# Designing a nanobody against a Pseudomonas fimbrial subunit

The target is the CS1 type fimbrial major subunit from Pseudomonas, or possibly one domain of it.

Target sequence: MQGSFLRLSSVRKHFDVRHDSSAIEARLEAAPFLSNGRPGDDIALRVSFNGVELSPDITPRQVVSAADAMTGSRVLLQIDPVKPEGGYKPGDYSGNVLMLFSAKAPGE

Starting nanobody sequence: DVQLVESGGGLVQPGGSLRLSCAASESISSLISLAWYRQGPGEQRELVAVIFSAGILLYADSVKGRFTISRDNAKNMVYLLMSNLRPEDTAVYYCNRYNGTPWGQGTQVTVSS

In silico complex, binder last:
């Protein structure tokens, strides 16, 4: 059973995020992955923003409090590969991560 | 079908300022998130700033405090005000929808003494 010996680097990038009055929520448009064009070789990705793991669930998760959003918050985007069973297969991998941000609505 | 045309680039000295403009061919209502990207020589295109329809602003760490993104919905315009420019800000700047394609020609910003 030969897995790939390739190593994929995680992504670590900081952003400044702000909003005048509301907490900031985020979700993913779809489950993120990398593909080399072959079925079964996809590499799932784990995405965290400001320490909050994001998912494609239609209900977004709060990533920045209202207080921190109003002053501006330096946040870390982390994108990590999830190592598949048997390791990575060779090939040129690519994929997209689309984050959706929203301001938390006032309560009912 | 929305066309976005960048303008306002130029040659500027370090510490200088420029305002980039992005003109849209039709309404880009509050439902569209709009962004500036840049690509330096031999580099990959990177996200610089985003203005989301809900009023959320996101900046690359390298430009925070120096660059300001804004929009004028009545004029269908997006702006990037760049101040305290540095040589590392030299790049072709592109405006696009947050996840949009295709890319326009961009506008060149060169920061050099």
């Amino acid at each position: 059973m030969q897995g790939s010996f390739l190593r994929l680097s995680s992504v670590r990038k900081h952003f400044d995020v702000r909003h005048d009055s509301s907490a900031i929520e985020a979700r993913l448009e779809a489950a993120p992955f990398l593909s080399n064009g072959r079925p079964g070789d996809d590499i799932a990705l784990r995405v965290s923003f400001n320490g909050v793991e994001l998912s494609p669930d239609i209900t977004p998760r709060q990533v920045v409090s209202a207080a921190d959003a109003m002053t501006g918050s330096r946040v870390l985007l982390q994108i990590d590969p999830v190592k598949p069973e048997g390791g990575y297969k060779p090939g040129d991998y690519s994929g997209n991560v689309l984050m959706l941000f929203s301001a938390k609505a006032p309560g009912e | 079908d929305v066309q976005l045309v960048e303008s306002g680039g130029g040659l500027v000295q370090p510490g200088g300022s420029l305002r980039l403009s992005c003109a849209a061919s039709e309404s880009i209502s509050s439902l569209i998130s709009l962004a500036w990207y840049r690509q330096g020589p031999g580099e990959q295109r990177e996200l610089v700033a985003v203005i989301f329809s809900a009023g959320i602003l996101l900046y690359a760490d390298s430009v925070k405090g120096r660059f300001t993104i804004s929009r004028d919905n009545a004029k269908n315009m997006v702006y990037l005000l760049m101040s305290n420019l540095r040589p590392e800000d030299t790049a072709v700047y592109y405006c696009n929808r947050y996840n949009g394609t295709p890319w326009g020609q961009g506008t060149q910003v060169t920061v050099s003494s």

Numbering is sequential along each chain, not by an antibody scheme. The site lies mostly on strands, around target residues Lys13 to His19 and Val97 to Ala103. The binder's CDR2 loop pairs backbone to backbone with target Asp16 and Arg18 and covers the target's hydrophobic Phe15, Val17, Ile24 and Phe101. CDR3 rests on target Leu98.

All structures and binding outcomes here come from computation, not experiment.

## 1. L57R

Is the nanobody a worse binder after L57R than the starting design?

Result: No, it is predicted to bind about the same. Binder Arg57 keeps the backbone hydrogen bond to target Arg18 but trades leucine's packing there for a salt bridge with target Asp20. Binder Asp61 loses its backbone bond to target His14. The changes may cancel out, and leucine stays.

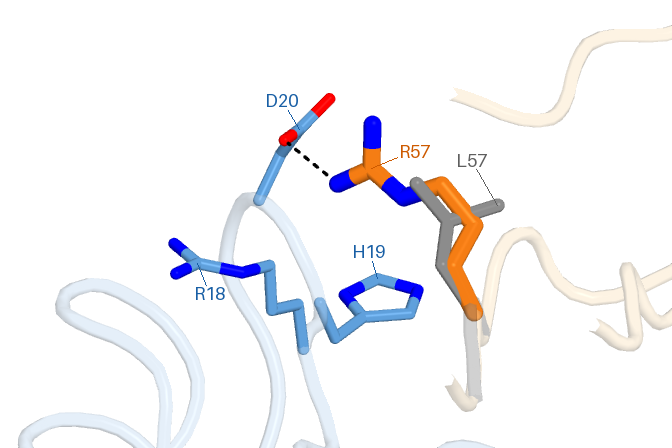
L57R near target Arg18, His19 and Asp20, with the old side chain gray, the new one orange and the target's residues blue. These views use one predicted model apiece and draw its polar contacts as dashes; the description keeps to bonds found in a majority of the models.

## 2. F52Y/A54D/L57P

Would F52Y/A54D/L57P hurt the binder's grip?

Result: Yes, predicted binding is far weaker, with no reliable pose. Proline lacks an amide hydrogen, which could disrupt pairing with target Arg18. The other mutations put a hydroxyl near target Phe101 and a charge near target His19, so the cause is uncertain.

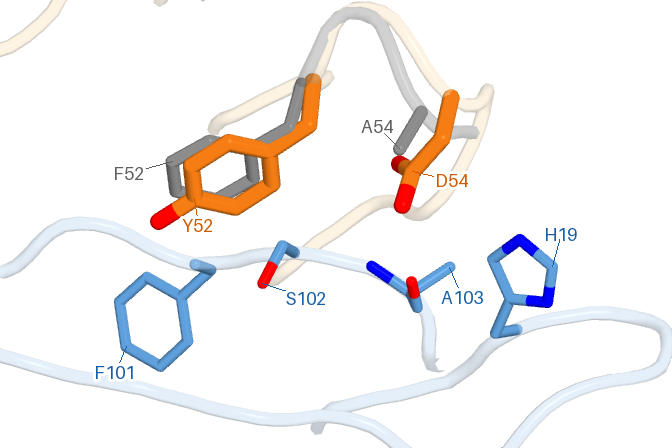
A54D and F52Y overlaid on the earlier pose, near target His19 and Phe101.

## 3. L58I/Y98F

With L58I/Y98F, does the binder hold on any differently?

Result: Yes, it is predicted to hold on better, and both mutations are kept. Binder Ile58 covers target Phe15, Val17 and Phe101 as leucine did. Binder residue 98, shedding its hydroxyl, shifts from target Leu98 to Phe101, while binder Ile56 loses touch with target His19. A closer hydrophobic fit is plausible, though neither mutation is tested alone.

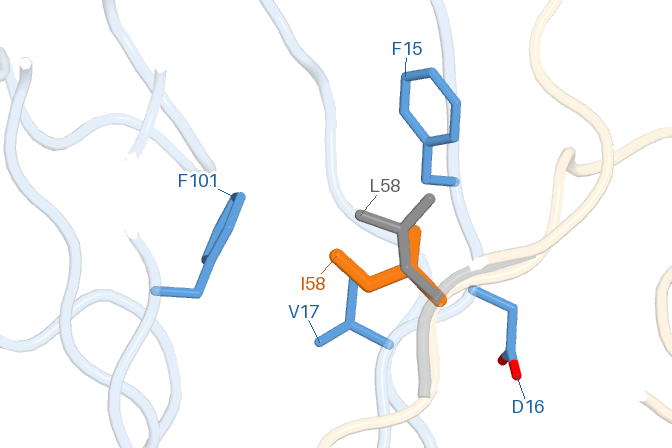
L58I beside target Phe15, Val17 and Phe101.

## 4. I56S/L57D/I58N

Does I56S/L57D/I58N make a worse binder than the best design so far?

Result: Yes, it is predicted to be far worse, and its placement becomes uncertain. The binder's two isoleucines had together covered target Phe15, Val17, Ile24 and Phe101. Polar serine and asparagine probably suit that oily surface poorly, although binder Asp57 may also contribute.

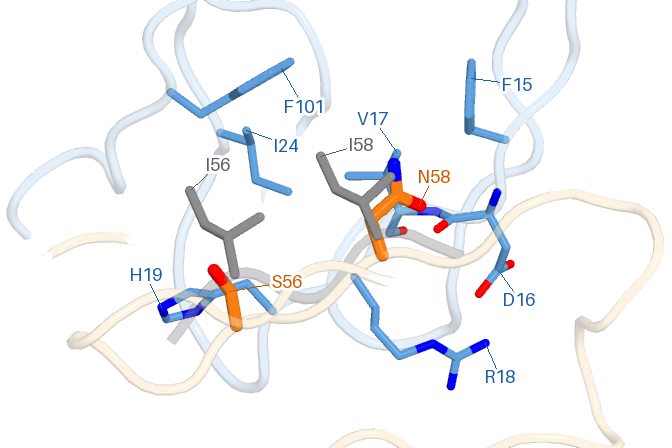
I56S and I58N on the earlier pose, near target Phe15, Val17, Ile24 and Phe101.

## 5. N99Q

Would N99Q loosen the binder's grip?

Result: No, the modelled grip improves, and the mutation is carried forward. Binder Gln99 still lies against target Leu98 and adds a hydrogen bond to the backbone of target Met99. Glutamine is one carbon longer than asparagine, which likely brings its amide within reach.

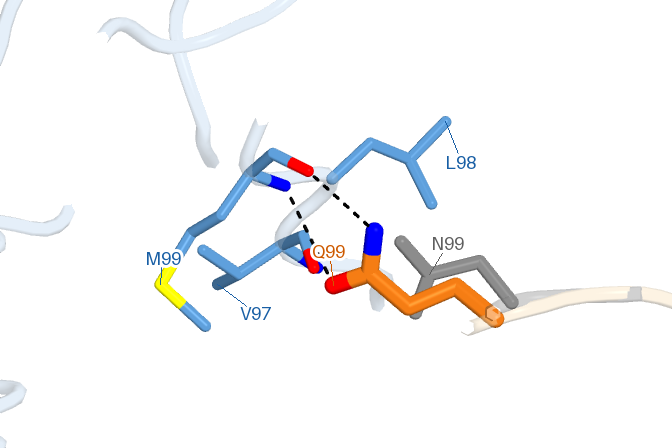
N99Q beside target Val97, Leu98 and Met99.

## 6. L57W/I58K/Q99M

If we swap in L57W/I58K/Q99M, does the hold change?

Result: Yes, the predicted hold is far weaker, and no dependable complex emerges. Binder Lys58 would bring a charge onto target Phe15, Val17 and Phe101, and methionine cannot donate glutamine's hydrogen bond to target Met99. Either could matter, as could the bulky tryptophan.

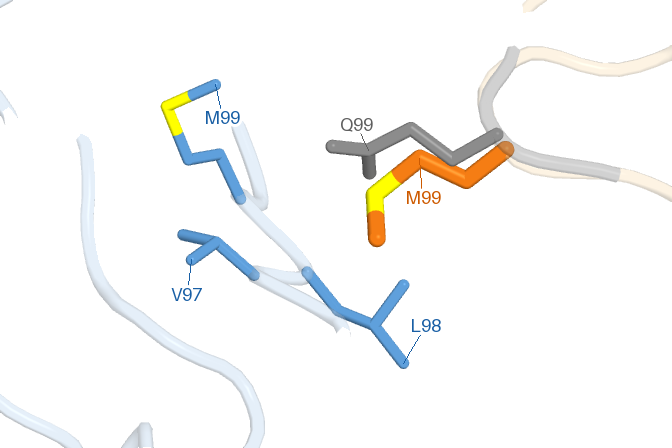
Q99M overlaid on the earlier pose, beside target Val97, Leu98 and Met99.

## 7. F52L/G55S/I58N

Is binding worse after F52L/G55S/I58N?

Result: Yes, it is computed to be far worse, without a trustworthy pose. The binder loses an aromatic ring that met target Phe101, and a flexible glycine that grazed target Arg18 and His19. Polarity at binder position 58 is again a suspect, but is not isolated.

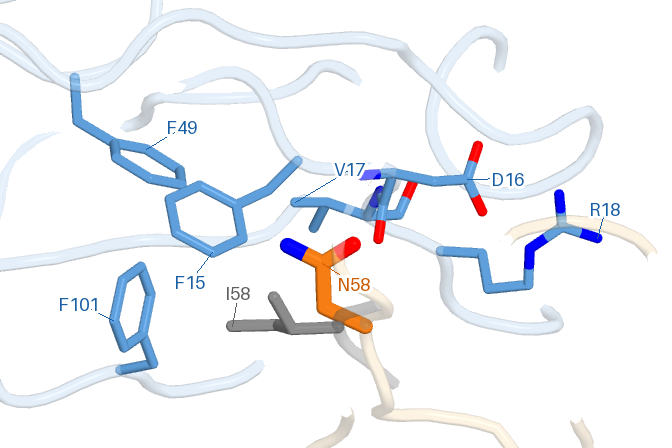
I58N on the earlier pose, near target Phe15, Val17 and Phe101.

## 8. I32K/S53K/A54S

Would I32K/S53K/A54S hurt the grip on the target?

Result: No, predicted binding improves, and all three mutations are kept. Binder positions 32 and 53 make no lasting target contact before or after, and binder Ser54 retains alanine's backbone hydrogen bond to target His19. The contacts do not explain this gain.

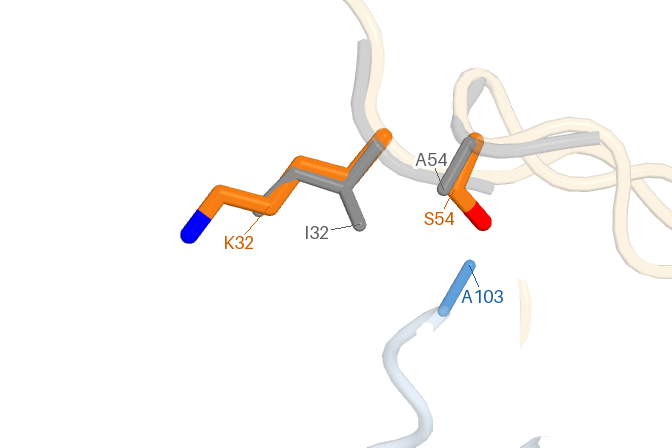
A54S and I32K, shown with target Ala103.

## 9. S54G/I56V/Y59I

Does the binder hold on differently with S54G/I56V/Y59I?

Result: Yes, its predicted hold weakens. The backbone bonds to target His19 and Asp16 persist, and binder Val56 touches target Ile24, Phe101, Ser102 and Ala103, as isoleucine did. Binder Lys32 even gains a salt bridge to target Glu29 and joins binder Phe52 against target Leu100. Smaller valine may fill its space less well, but the contacts give no clear cause.

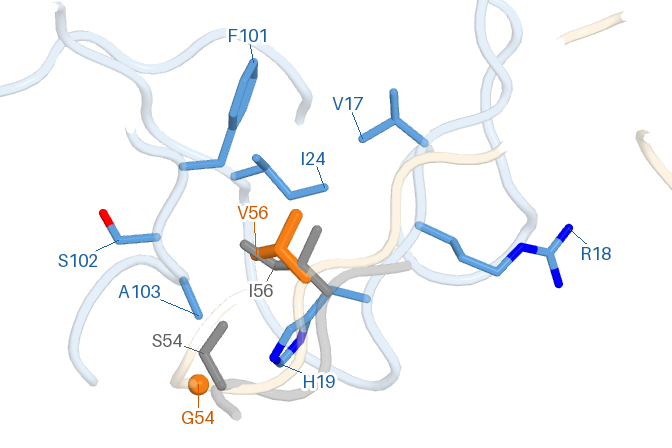
I56V and S54G near target His19, Ile24 and Phe101.

## 10. I56F/F98D

Is I56F/F98D a worse binder than the best design so far?

Result: Yes, it is predicted to bind far worse. Binder Asp98 has no stable contact, whereas phenylalanine leaned on target Phe101. The larger binder Phe56 picks up target Val17, Arg18 and His19 but leaves Ser102 and Ala103. Lost aromatic packing and altered fit may both count.

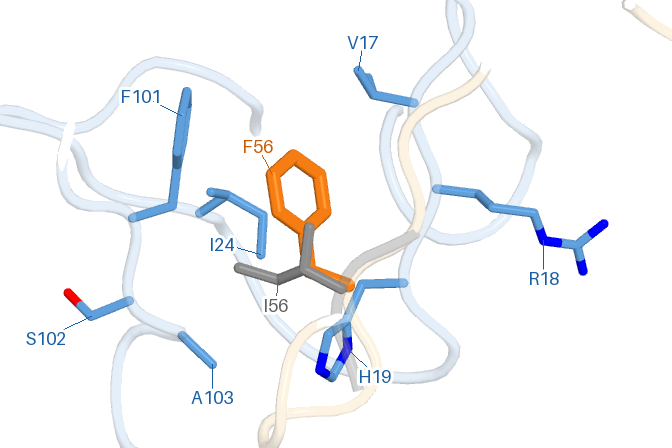
I56F among target Val17, His19, Ile24 and Phe101.

## 11. L57R/Y59E

Would L57R/Y59E weaken the grip?

Result: No, binding is expected to hold steady, and neither mutation is kept. Binder Arg57 contacts target Arg18 as leucine did, while binder Glu59 adds packing against target Asp16. Both backbone bonds survive, suggesting that the main chain matters most here.

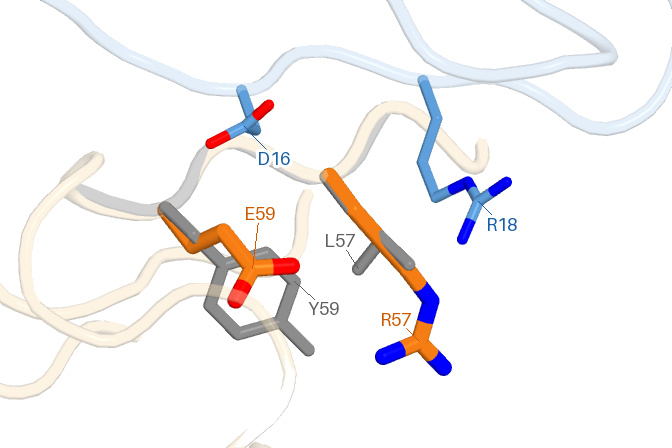
L57R and Y59E beside target Asp16 and Arg18.

## 12. Q99Y

If we swap in Q99Y, is the hold any different?

Result: Yes, the modelled hold is weaker. Binder Tyr99 still touches target Leu98, but the hydrogen bond to the backbone of target Met99 disappears. This supports the idea that glutamine earns its place through that bond.

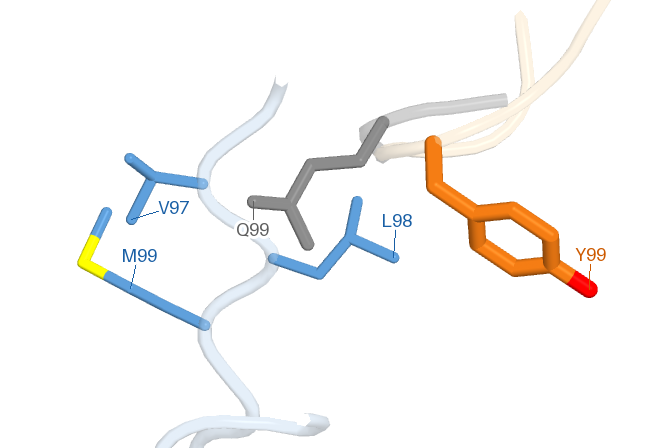
Q99Y beside target Val97, Leu98 and Met99.

## 13. G55T/I56R/Y59F

Is the nanobody a worse binder after G55T/I56R/Y59F?

Result: Yes, it is predicted to be far worse and cannot be placed reliably. Charged arginine replaces the binder isoleucine that sat against target Ile24 and Phe101, while threonine in place of glycine may strain CDR2. Both seem likelier causes than losing tyrosine's hydroxyl.

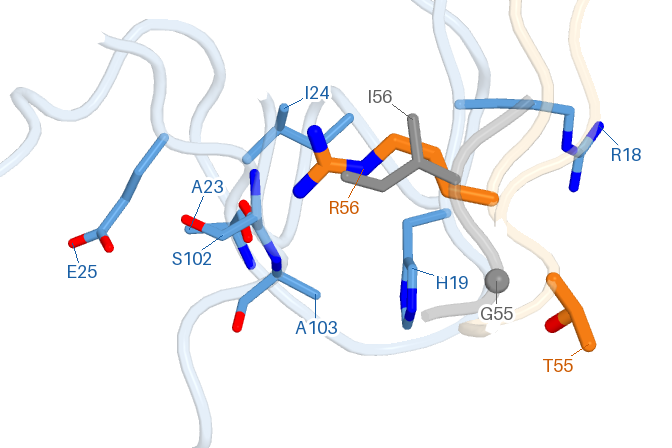
I56R and G55T on the earlier pose, near target Arg18, His19 and Ile24.

## 14. L57Y

Would L57Y hurt the binder's grip?

Result: No, predicted binding is about level, and leucine stays. Binder Tyr57 preserves both the packing and the backbone bond with target Arg18, so the ring seems to fit without adding much.

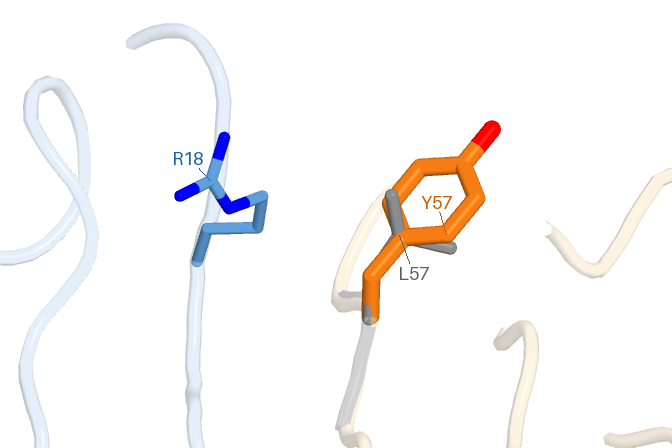
L57Y beside target Arg18.

## 15. Y59E

Does Y59E alone change the binder's hold?

Result: Not really; the computed hold is much as before, and tyrosine stays. Binder Glu59 keeps the backbone bond to target Asp16 and adds packing there. Both it and binder Asp61 now sit near that like-charged residue, so repulsion may offset any gain.

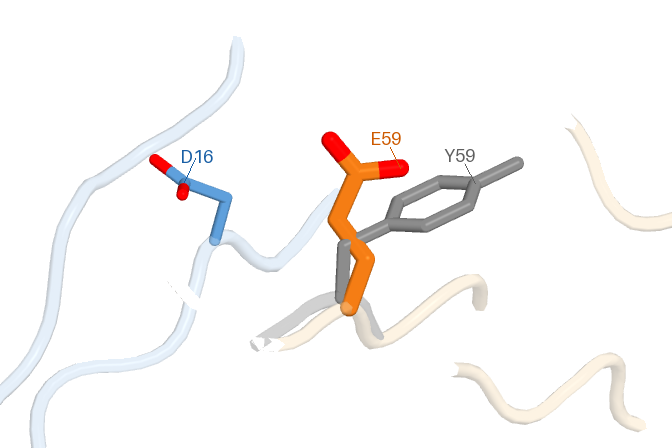
Y59E beside target Asp16.

## 16. I56M/L57W/Y59I

Does I56M/L57W/Y59I bind worse than the best design so far?

Result: Yes, predicted binding is far worse. Binder Met56 leaves target Ala103 and gains packing and a backbone bond with target His19, while binder Ser54 loses its own bond there. Binder Trp57 and Ile59 keep their backbone pairing and add packing on target Asp16. Flexible methionine may fit less well than isoleucine, though the other mutations could share the blame.

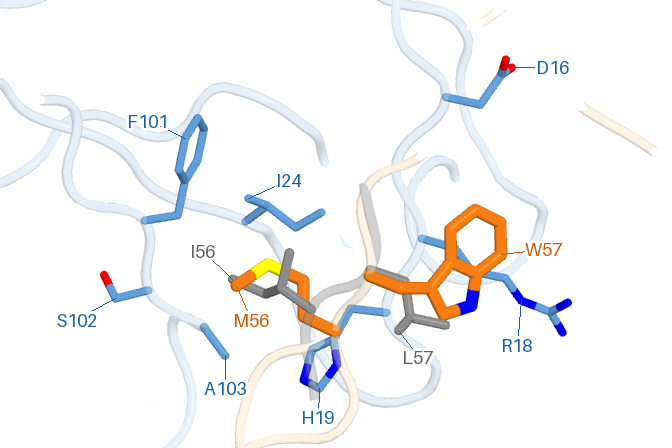
I56M and L57W near target Asp16, Arg18, His19 and Phe101.

## 17. Y59F

Would Y59F loosen the grip?

Result: No, binding is expected to stay about the same, and the mutation is not kept. Binder Phe59 maintains the backbone bond to target Asp16, so tyrosine's hydroxyl appears dispensable.

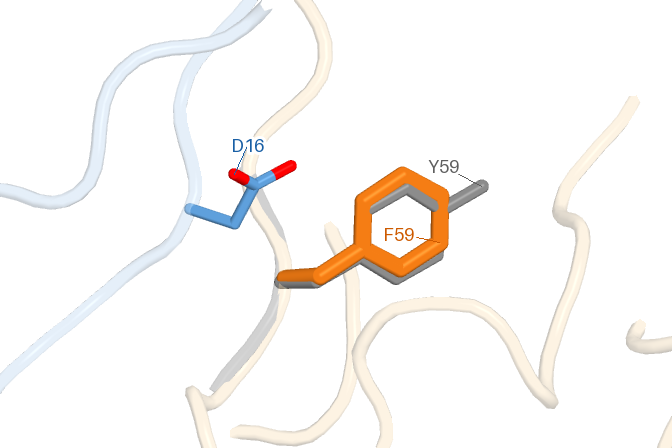
Y59F beside target Asp16.

## What does this target want from a binder?

The best design overall is variant 8, carrying I32K/S53K/A54S/L58I/Y98F/N99Q. It is predicted to bind far better than the start, with a confidently modelled interface.

Final nanobody sequence: DVQLVESGGGLVQPGGSLRLSCAASESISSLKSLAWYRQGPGEQRELVAVIFKSGILIYADSVKGRFTISRDNAKNMVYLLMSNLRPEDTAVYYCNRFQGTPWGQGTQVTVSS

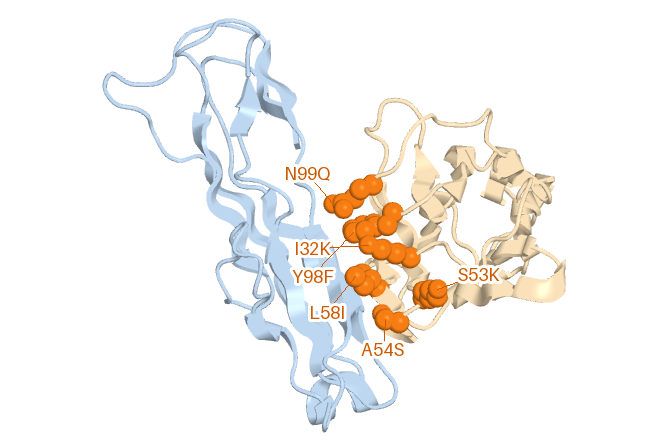
The final complex, with the target pale blue, the binder pale orange and side chains that differ from the start as orange spheres.

The predictions favor hydrophobic cover for target Phe15, Val17, Ile24 and Phe101, supplied by isoleucines at binder positions 56 and 58 and phenylalanines at 52 and 98. They also favor glutamine at binder position 99, bonding to the backbone of target Met99, the only gain traced to a single mutation.

Binder positions 54, 57, 59 and 61 bond through their backbones to target His19, Arg18, Asp16 and His14, respectively. Position 57 accepts leucine, arginine or tyrosine, and 59 accepts tyrosine, glutamate or phenylalanine. Binder Asp61 and Lys64 add salt bridges to target Arg74 and Asp16, though their value is untested.

In the binder, the predictions disfavor tyrosine at 99. They also argue against replacing Ile56, polar residues at 58, aspartate at 98 and proline at 57, although each of these is seen only alongside other mutations.